The target is VirB7, a putative lipoprotein of a type IV secretion system from Enterobacterales. Its binding site spans a face of β-strands, a neighbouring loop and the C-terminal tail of the chain shown.

Target sequence: MRKTTVAALAALALAGCSMKPHTAVTPGDLLHHNFVLQSVDGDTAKSPAGGGLLNLEFGENLHVSGTMCNRFFGQGQLRDGVLTVKSLATTRKLCPDEQRNRWDRVIGTVLENGAEVTLNAQQLTLTGSGHTLIYTLRDWVY

Starting minibinder, 67 residues: SGFFFYMDEKELERMKEFLERLKEFLRRLKESGDDKELYRFYIRLFYKLKYYYDYYYDIYFYYFEEQ

Predicted complex (target, then binder):
Amino acid sequence: MRKTTVAALAALALAGCSMKPHTAVTPGDLLHHNFVLQSVDGDTAKSPAGGGLLNLEFGENLHVSGTMCNRFFGQGQLRDGVLTVKSLATTRKLCPDEQRNRWDRVIGTVLENGAEVTLNAQQLTLTGSGHTLIYTLRDWVY
Amino acid sequence: SGFFFYMDEKELERMKEFLERLKEFLRRLKESGDDKELYRFYIRLFYKLKYYYDYYYDIYFYYFEEQ
């Protein structure tokens, strides 16, 4: 058996982000979906189960809401695959978990400045303001 | 300033209970597999009602927690 089989695995890992066809995410792709945070800038979300309900949700009329430490919400606008929430509202508590406190600032900055949204199967990715957030689809109703 | 539809805590709780019952109904309807169009109708109704519940719940905390 030859050593060439090892190289194929590495190449697939680099190409693992399958290119969505060059079409922007639409409101219909997001509406009525809930996404649970998987990572921020490569840092895996640590709170699994019920306490790990660090989510991003899209409601009617593209209302955006979710939680890191604090709950955030506002009116979303989606234009050419870029999601923006101007005047994002948040609750104002401080969590013992400093990472979640920092992630409050990250999601706020990303949504207010605008984030490119990509959706590949069950994975939603927000990219903007020097940050990358990865979420996994997990709807409220199965 | 704006005008908001106002729900008190009792109304929010009743709406939450209704949403839980609707979710259970949807679960049973999906498991039966009988009528996919009926399922789609009620799942869309569920999400419309959930949006209003979440919206008023968020408004409630925004006004009372921001104090």

All structures and outcomes here are computed predictions, not assay results. Residues belong to the binder unless identified as the target's.

Initially, helix 1 rests against target Val141 and Tyr142 in the tail. Helix 2 runs from that tail across the strands, past target His32, Glu57, Glu60 and His63, to target Arg71 and Phe73.

After p.Tyr39Phe/p.Arg44Glu, the binder is predicted to hold the target about as tightly as the starting design does. Phe39 gives up tyrosine's hydrogen bond to the backbone of target Tyr142, and Glu44 loses a glancing contact with target Glu60. Neither contact seems essential, and the starting design stays.

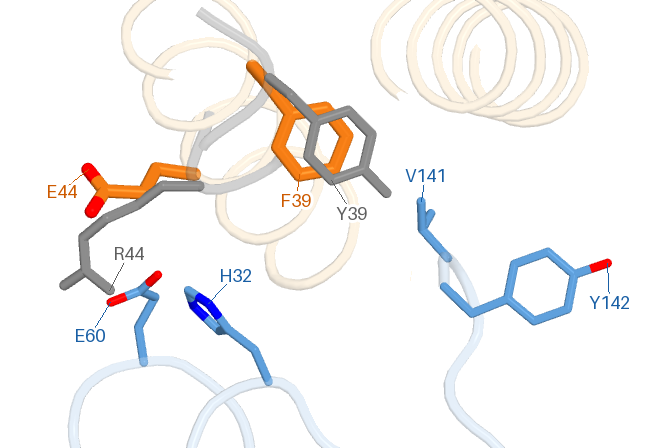
The p.Tyr39Phe/p.Arg44Glu substitutions, old side chains gray and new ones orange, with target His32, Glu60, Val141 and Tyr142 in blue. The close-ups each come from a single predicted structure, whose polar contacts are dashed; some don't hold up in repeat predictions, and the text doesn't count them.

The variant p.Asp34Glu/p.Glu66Gln leaves the modelled complex about as stable and is not kept. Both are loop positions: Asp34 has no lasting target contact, and Glu66 only grazes target Arg92. The variant cannot be placed reliably, so its own contacts are unknown.

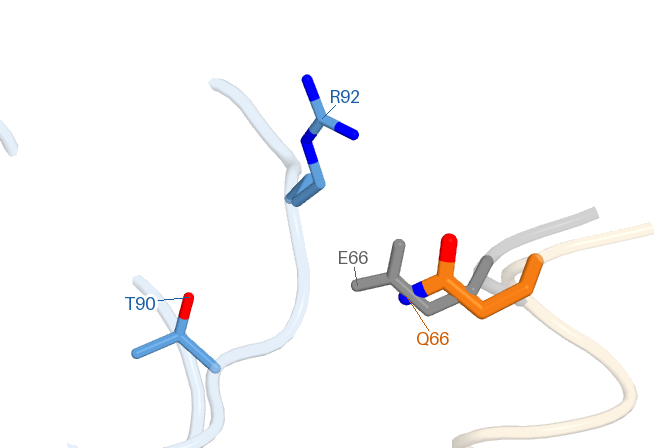
The p.Glu66Gln substitution, overlaid on the earlier pose, with target Thr90 and Arg92.

Predicted binding after p.Tyr39Trp/p.Asp58Pro is reduced. Asp58 normally forms a salt bridge with target Arg71 and lies against target Phe73. Proline removes that charge and may distort helix 2, while tryptophan may crowd the target's tail, but no dependable pose shows either effect.

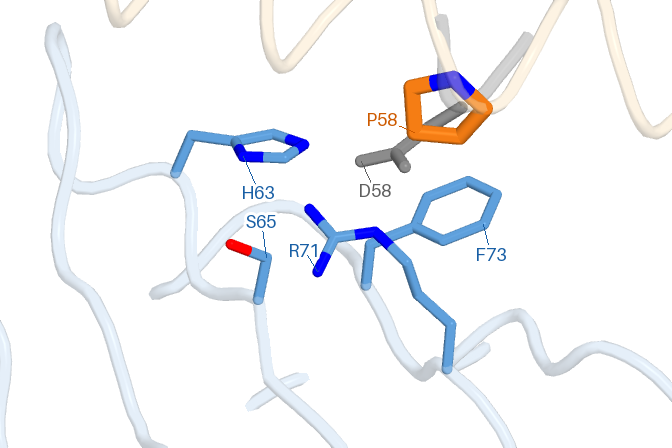
The p.Asp58Pro substitution, overlaid on the earlier pose, with target His63, Ser65, Arg71 and Phe73.

Once p.Arg44Glu/p.Asp58Phe is in the sequence, affinity is expected to be lower. The new contacts are uncertain. Since Glu44 is tolerated alongside Phe39, suspicion falls on replacing Asp58 with a ring that cannot form its salt bridge.

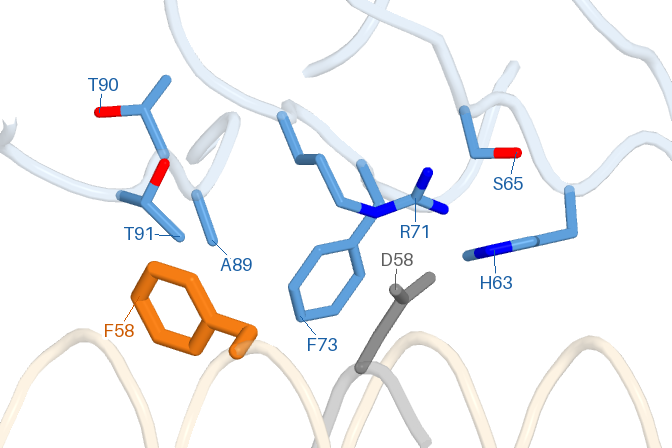
The p.Asp58Phe substitution with target His63, Ser65, Arg71, Phe73 and Ala89 to Thr91.

The p.Lys48Tyr/p.Lys50Val pair compromises predicted affinity. Lys48 lies against target Glu60, while Lys50 pairs with target Glu57 and leans on target Trp140. Removing positive charges beside these glutamates is a plausible cost, though the variant's placement is unclear.

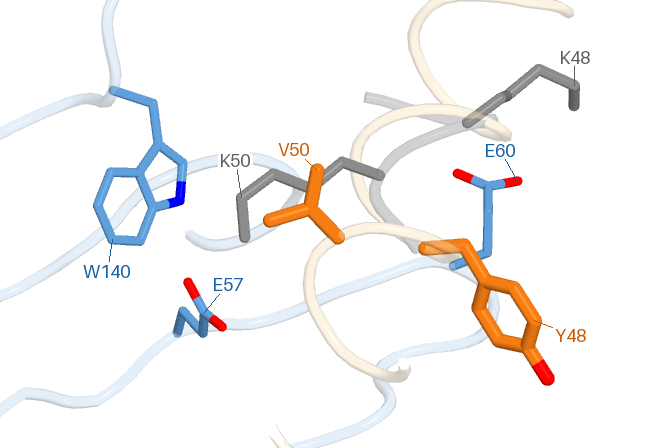
The p.Lys48Tyr/p.Lys50Val substitutions with target Glu57, Glu60 and Trp140.

After p.Lys50Arg/p.Tyr51Asp, the binder is predicted to hold on more tightly than the starting design. Arg50 stays against target Trp140 but lacks lysine's salt bridge. Where Tyr51 rests on target Glu60 and His63, Asp51 hydrogen-bonds to target His63 and Ser65 and forms a salt bridge with target Arg71, perhaps outweighing repulsion from nearby target Glu57.

The binder also shifts: Lys23 moves from target Val141 to Trp140, Tyr39 loses its hydrogen bond and Asp58 its salt bridge. Both substitutions are carried forward in the best design so far.

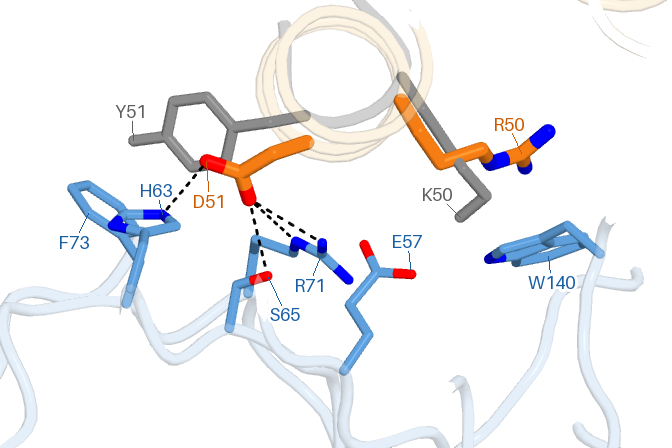
The p.Lys50Arg/p.Tyr51Asp substitutions, the old binder overlaid on the new pose, with target Glu57, His63, Ser65, Arg71, Phe73 and Trp140.

The variant p.Lys23Ala/p.Tyr39Phe greatly stabilizes the modelled complex. Ala23 only brushes the tail where lysine presses on target Trp140, and Phe39 settles against target Val141, which tyrosine scarcely reaches. The binder moves again, bringing Arg27 onto target Tyr142 and Asp51 into a hydrogen bond with target His32.

Shedding a long charged chain and a hydroxyl may let the hydrophobic tail fit more snugly. Phe39 brings no gain in its earlier pairing, so the benefit could come from Ala23, the new context or both. Both substitutions join the best design so far.

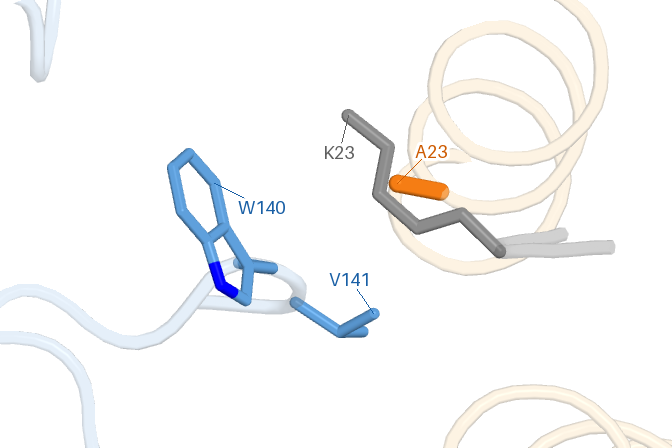
The p.Lys23Ala substitution with target Trp140 and Val141.

Computed binding after p.Phe4Asp/p.Tyr47Asn is sharply reduced. Phe4 sits in a loop without a regular target partner, whereas Tyr47 lies against target His32. Losing that aromatic contact is the likelier cause, although no reliable pose emerges.

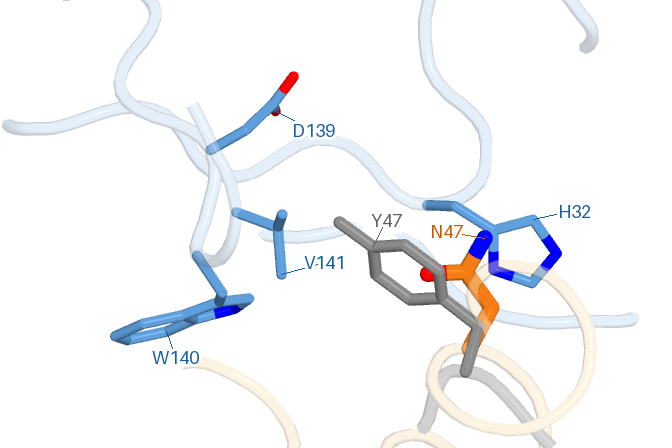
The p.Tyr47Asn substitution with target His32, Asp139, Trp140 and Val141.

With p.Tyr47Asn/p.Asp58Phe in the sequence, affinity is expected to be far lower. Asn47 still meets target His32, but is a much smaller side chain. Phe58 touches target Phe73 and Ala89 while forfeiting the hydrogen bond that Asp58 now makes to target His63. Each substitution appears in an earlier losing variant, so both may contribute.

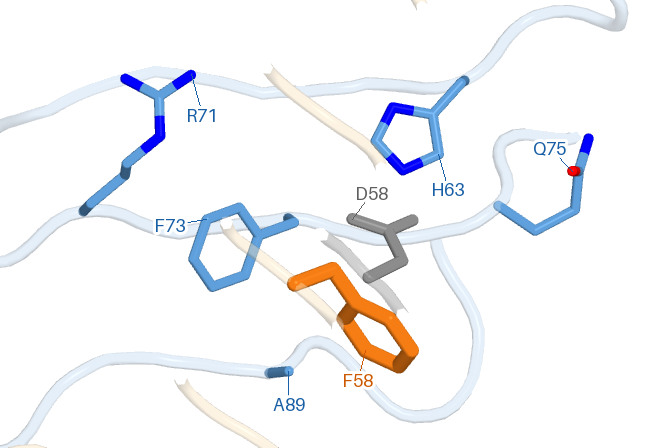
The p.Asp58Phe substitution with target His63, Arg71, Phe73, Gln75 and Ala89.

The p.Tyr47Asn/p.Phe61Tyr pair severely compromises predicted affinity. Phe61 normally nestles between target Phe73 and the target loop from Ala89 to Thr91; the variant's contacts are uncertain. Another large loss involving Asn47 points toward a need for the ring at that position.

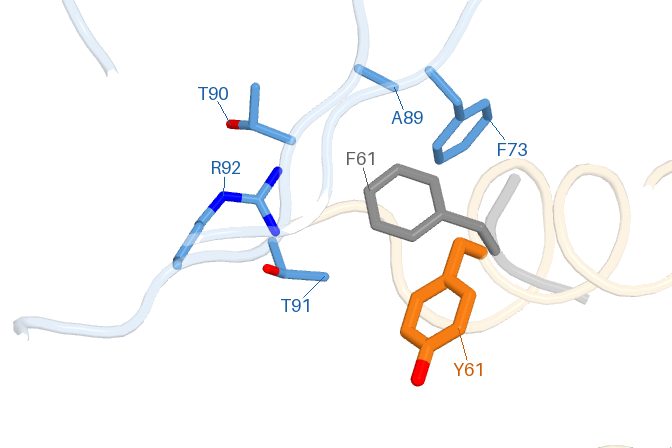
The p.Phe61Tyr substitution, overlaid on the earlier pose, with target Phe73 and Ala89 to Arg92.

After p.Tyr47Arg/p.Tyr57Ile, the binder is predicted to hold on far more loosely than the best design so far. It loses the ring against target His32 and the one against target Arg71 and Phe73. Flat aromatic faces probably suit these partners better, but the variant has no trustworthy pose and the effects cannot be separated.

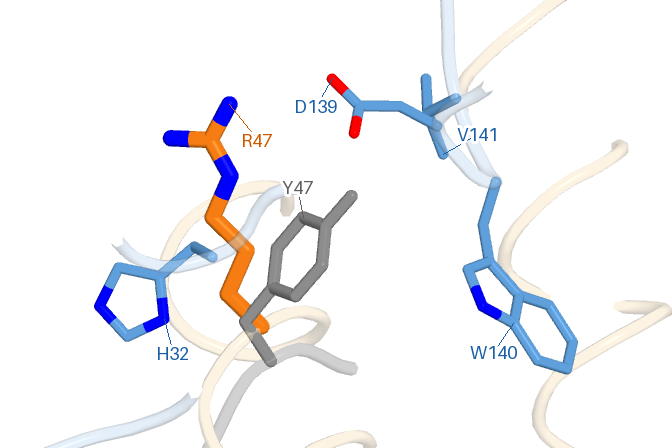
The p.Tyr47Arg substitution with target His32, Asp139, Trp140 and Val141.

The variant p.Tyr6Ile/p.Tyr57Asn destabilizes the modelled complex. Loop position 6 makes no persistent target contact either way. Asn57 only skims target Arg71 and Phe73, which tyrosine covers, and Tyr62 also loses target Phe73. Thinner packing on this patch is the likely explanation.

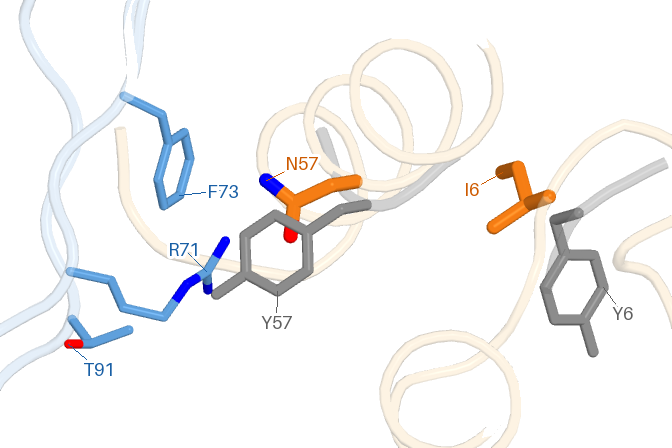
The p.Tyr6Ile/p.Tyr57Asn substitutions with target Arg71, Phe73 and Thr91.

Predicted binding after p.Tyr42Leu/p.Phe61Tyr is essentially unchanged, and neither is kept. Position 42 stays off the interface. Tyr61 preserves phenylalanine's packing and adds a hydrogen bond to the backbone of target Thr90, without evident benefit. Its tolerance here further implicates Asn47 in their shared loss.

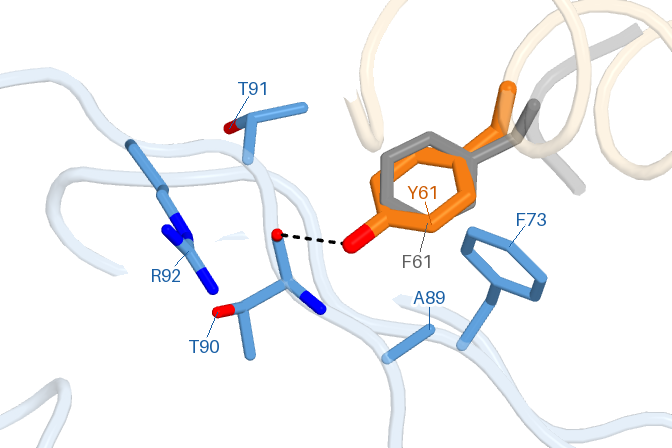
The p.Phe61Tyr substitution with target Phe73 and Ala89 to Arg92.

Once p.Lys30Arg/p.Asp58Pro is introduced, affinity is expected to be much lower. Arg30 makes fuller contact with target Tyr142, but Pro58 loses aspartate's contacts with target His63 and Phe73. The binder shifts, parting Asp51 from target His32 and Arg27 from target Tyr142. Proline, lacking a backbone amide hydrogen, probably disturbs helix 2.

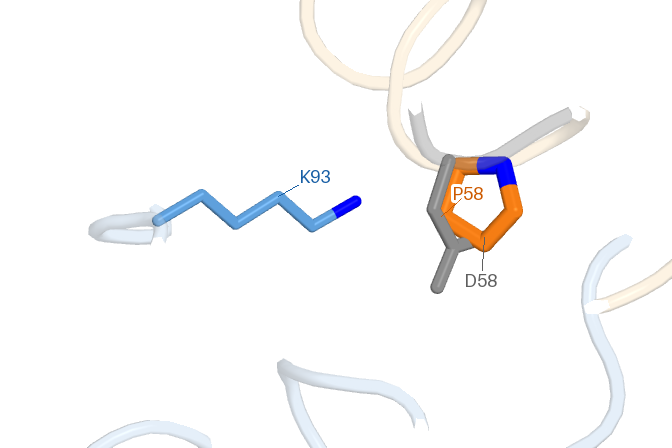
The p.Asp58Pro substitution, the old binder overlaid on the new pose, with target Lys93.

The p.Leu26Tyr/p.Tyr57Asp pair heavily compromises computed affinity. Leu26 fits against target Val141, where tyrosine may be too bulky. Asp57 could in principle pair with target Arg71, but has no ring to lay on target Phe73. Both readings are speculative without a settled pose.

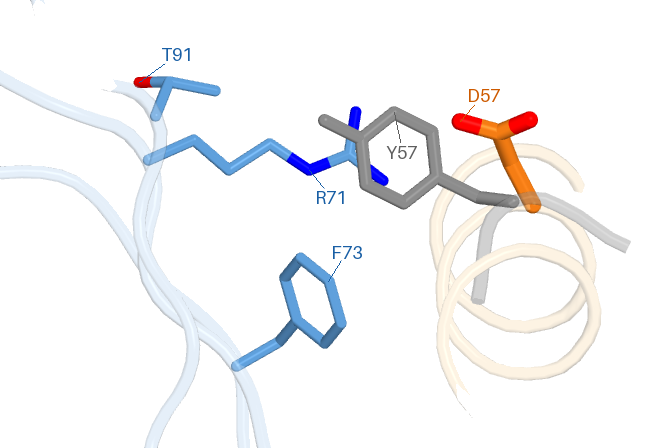
The p.Tyr57Asp substitution with target Arg71, Phe73 and Thr91.

After p.Asp51Tyr/p.Tyr53Gln, the predicted hold is far looser than that of the best design so far. Tyr53 has no consistent target contact, while Asp51 hydrogen-bonds to target His32 and the backbone of target Glu60. The new geometry is uncertain, but restoring the original tyrosine probably breaks this polar network.

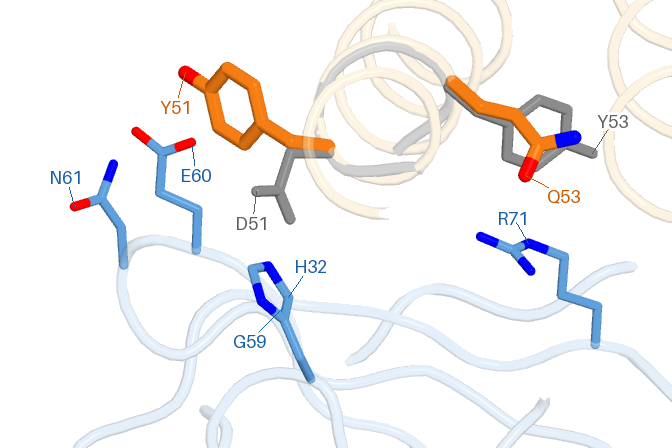
The p.Asp51Tyr/p.Tyr53Gln substitutions, overlaid on the earlier pose, with target His32, Gly59, Glu60, Asn61 and Arg71.

The variant p.Phe39Leu/p.Asp51Thr strongly destabilizes the modelled complex. Leucine may cover target Val141 less well than Phe39, and threonine's hydroxyl may not reproduce the hydrogen bonds of Asp51. No clear binding mode emerges, and either could be responsible.

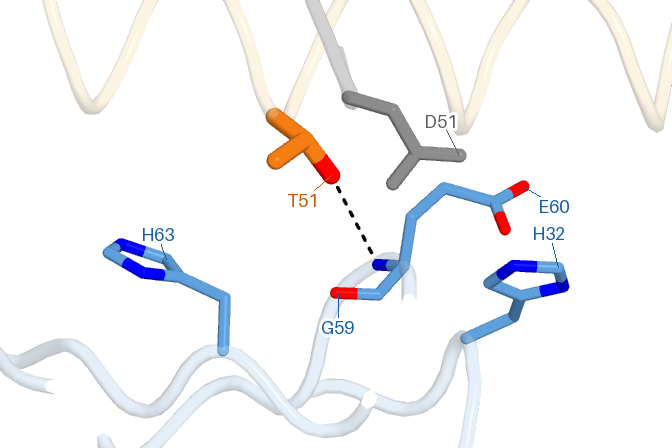
The p.Asp51Thr substitution with target His32, Gly59, Glu60 and His63.

The best design overall carries p.Lys23Ala/p.Tyr39Phe/p.Lys50Arg/p.Tyr51Asp. It is predicted to bind far better than the starting design, with a confidently modelled interface.

Its sequence: SGFFFYMDEKELERMKEFLERLAEFLRRLKESGDDKELFRFYIRLFYKLRDYYDYYYDIYFYYFEEQ

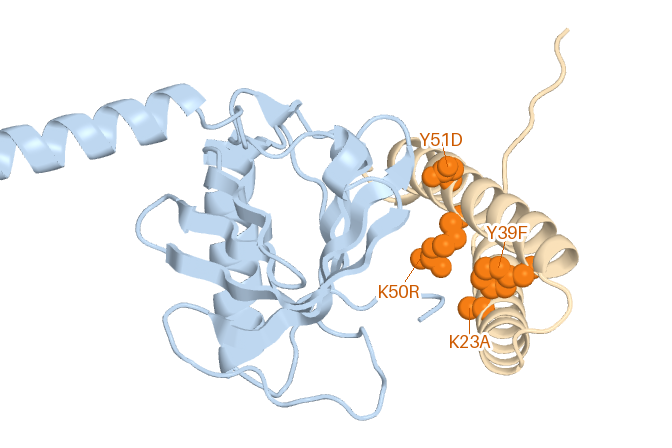
The whole final complex, target pale blue and binder pale orange, with side chains that differ from the start as orange spheres.

The predictions favor a binder with nonpolar packing on either side of a polar centre. At the tail, Leu26, Phe39, Ile43 and Phe46 surround target Val141, Arg27 hydrogen-bonds to the backbone of target Trp140, and a small residue suffices at position 23. At the other end, the favored side chains are aromatic: Tyr57, Tyr62 and either phenylalanine or tyrosine at 61, gathered around target Phe73.

In the centre, the predictions favor the Tyr47 ring against target His32, and Arg50 lying on target Trp140 and, in the final pose, pairing with target Glu57. They also favor aspartates at 51 and 58, hydrogen-bonded to target His32 and His63 respectively. Because substitutions come in pairs, each individual preference is an inference. With that caveat, the changes to avoid are removing the rings at 47 or 57, replacing either aspartate, stripping the positive charges from 48 and 50 together, and putting proline into helix 2 at position 58.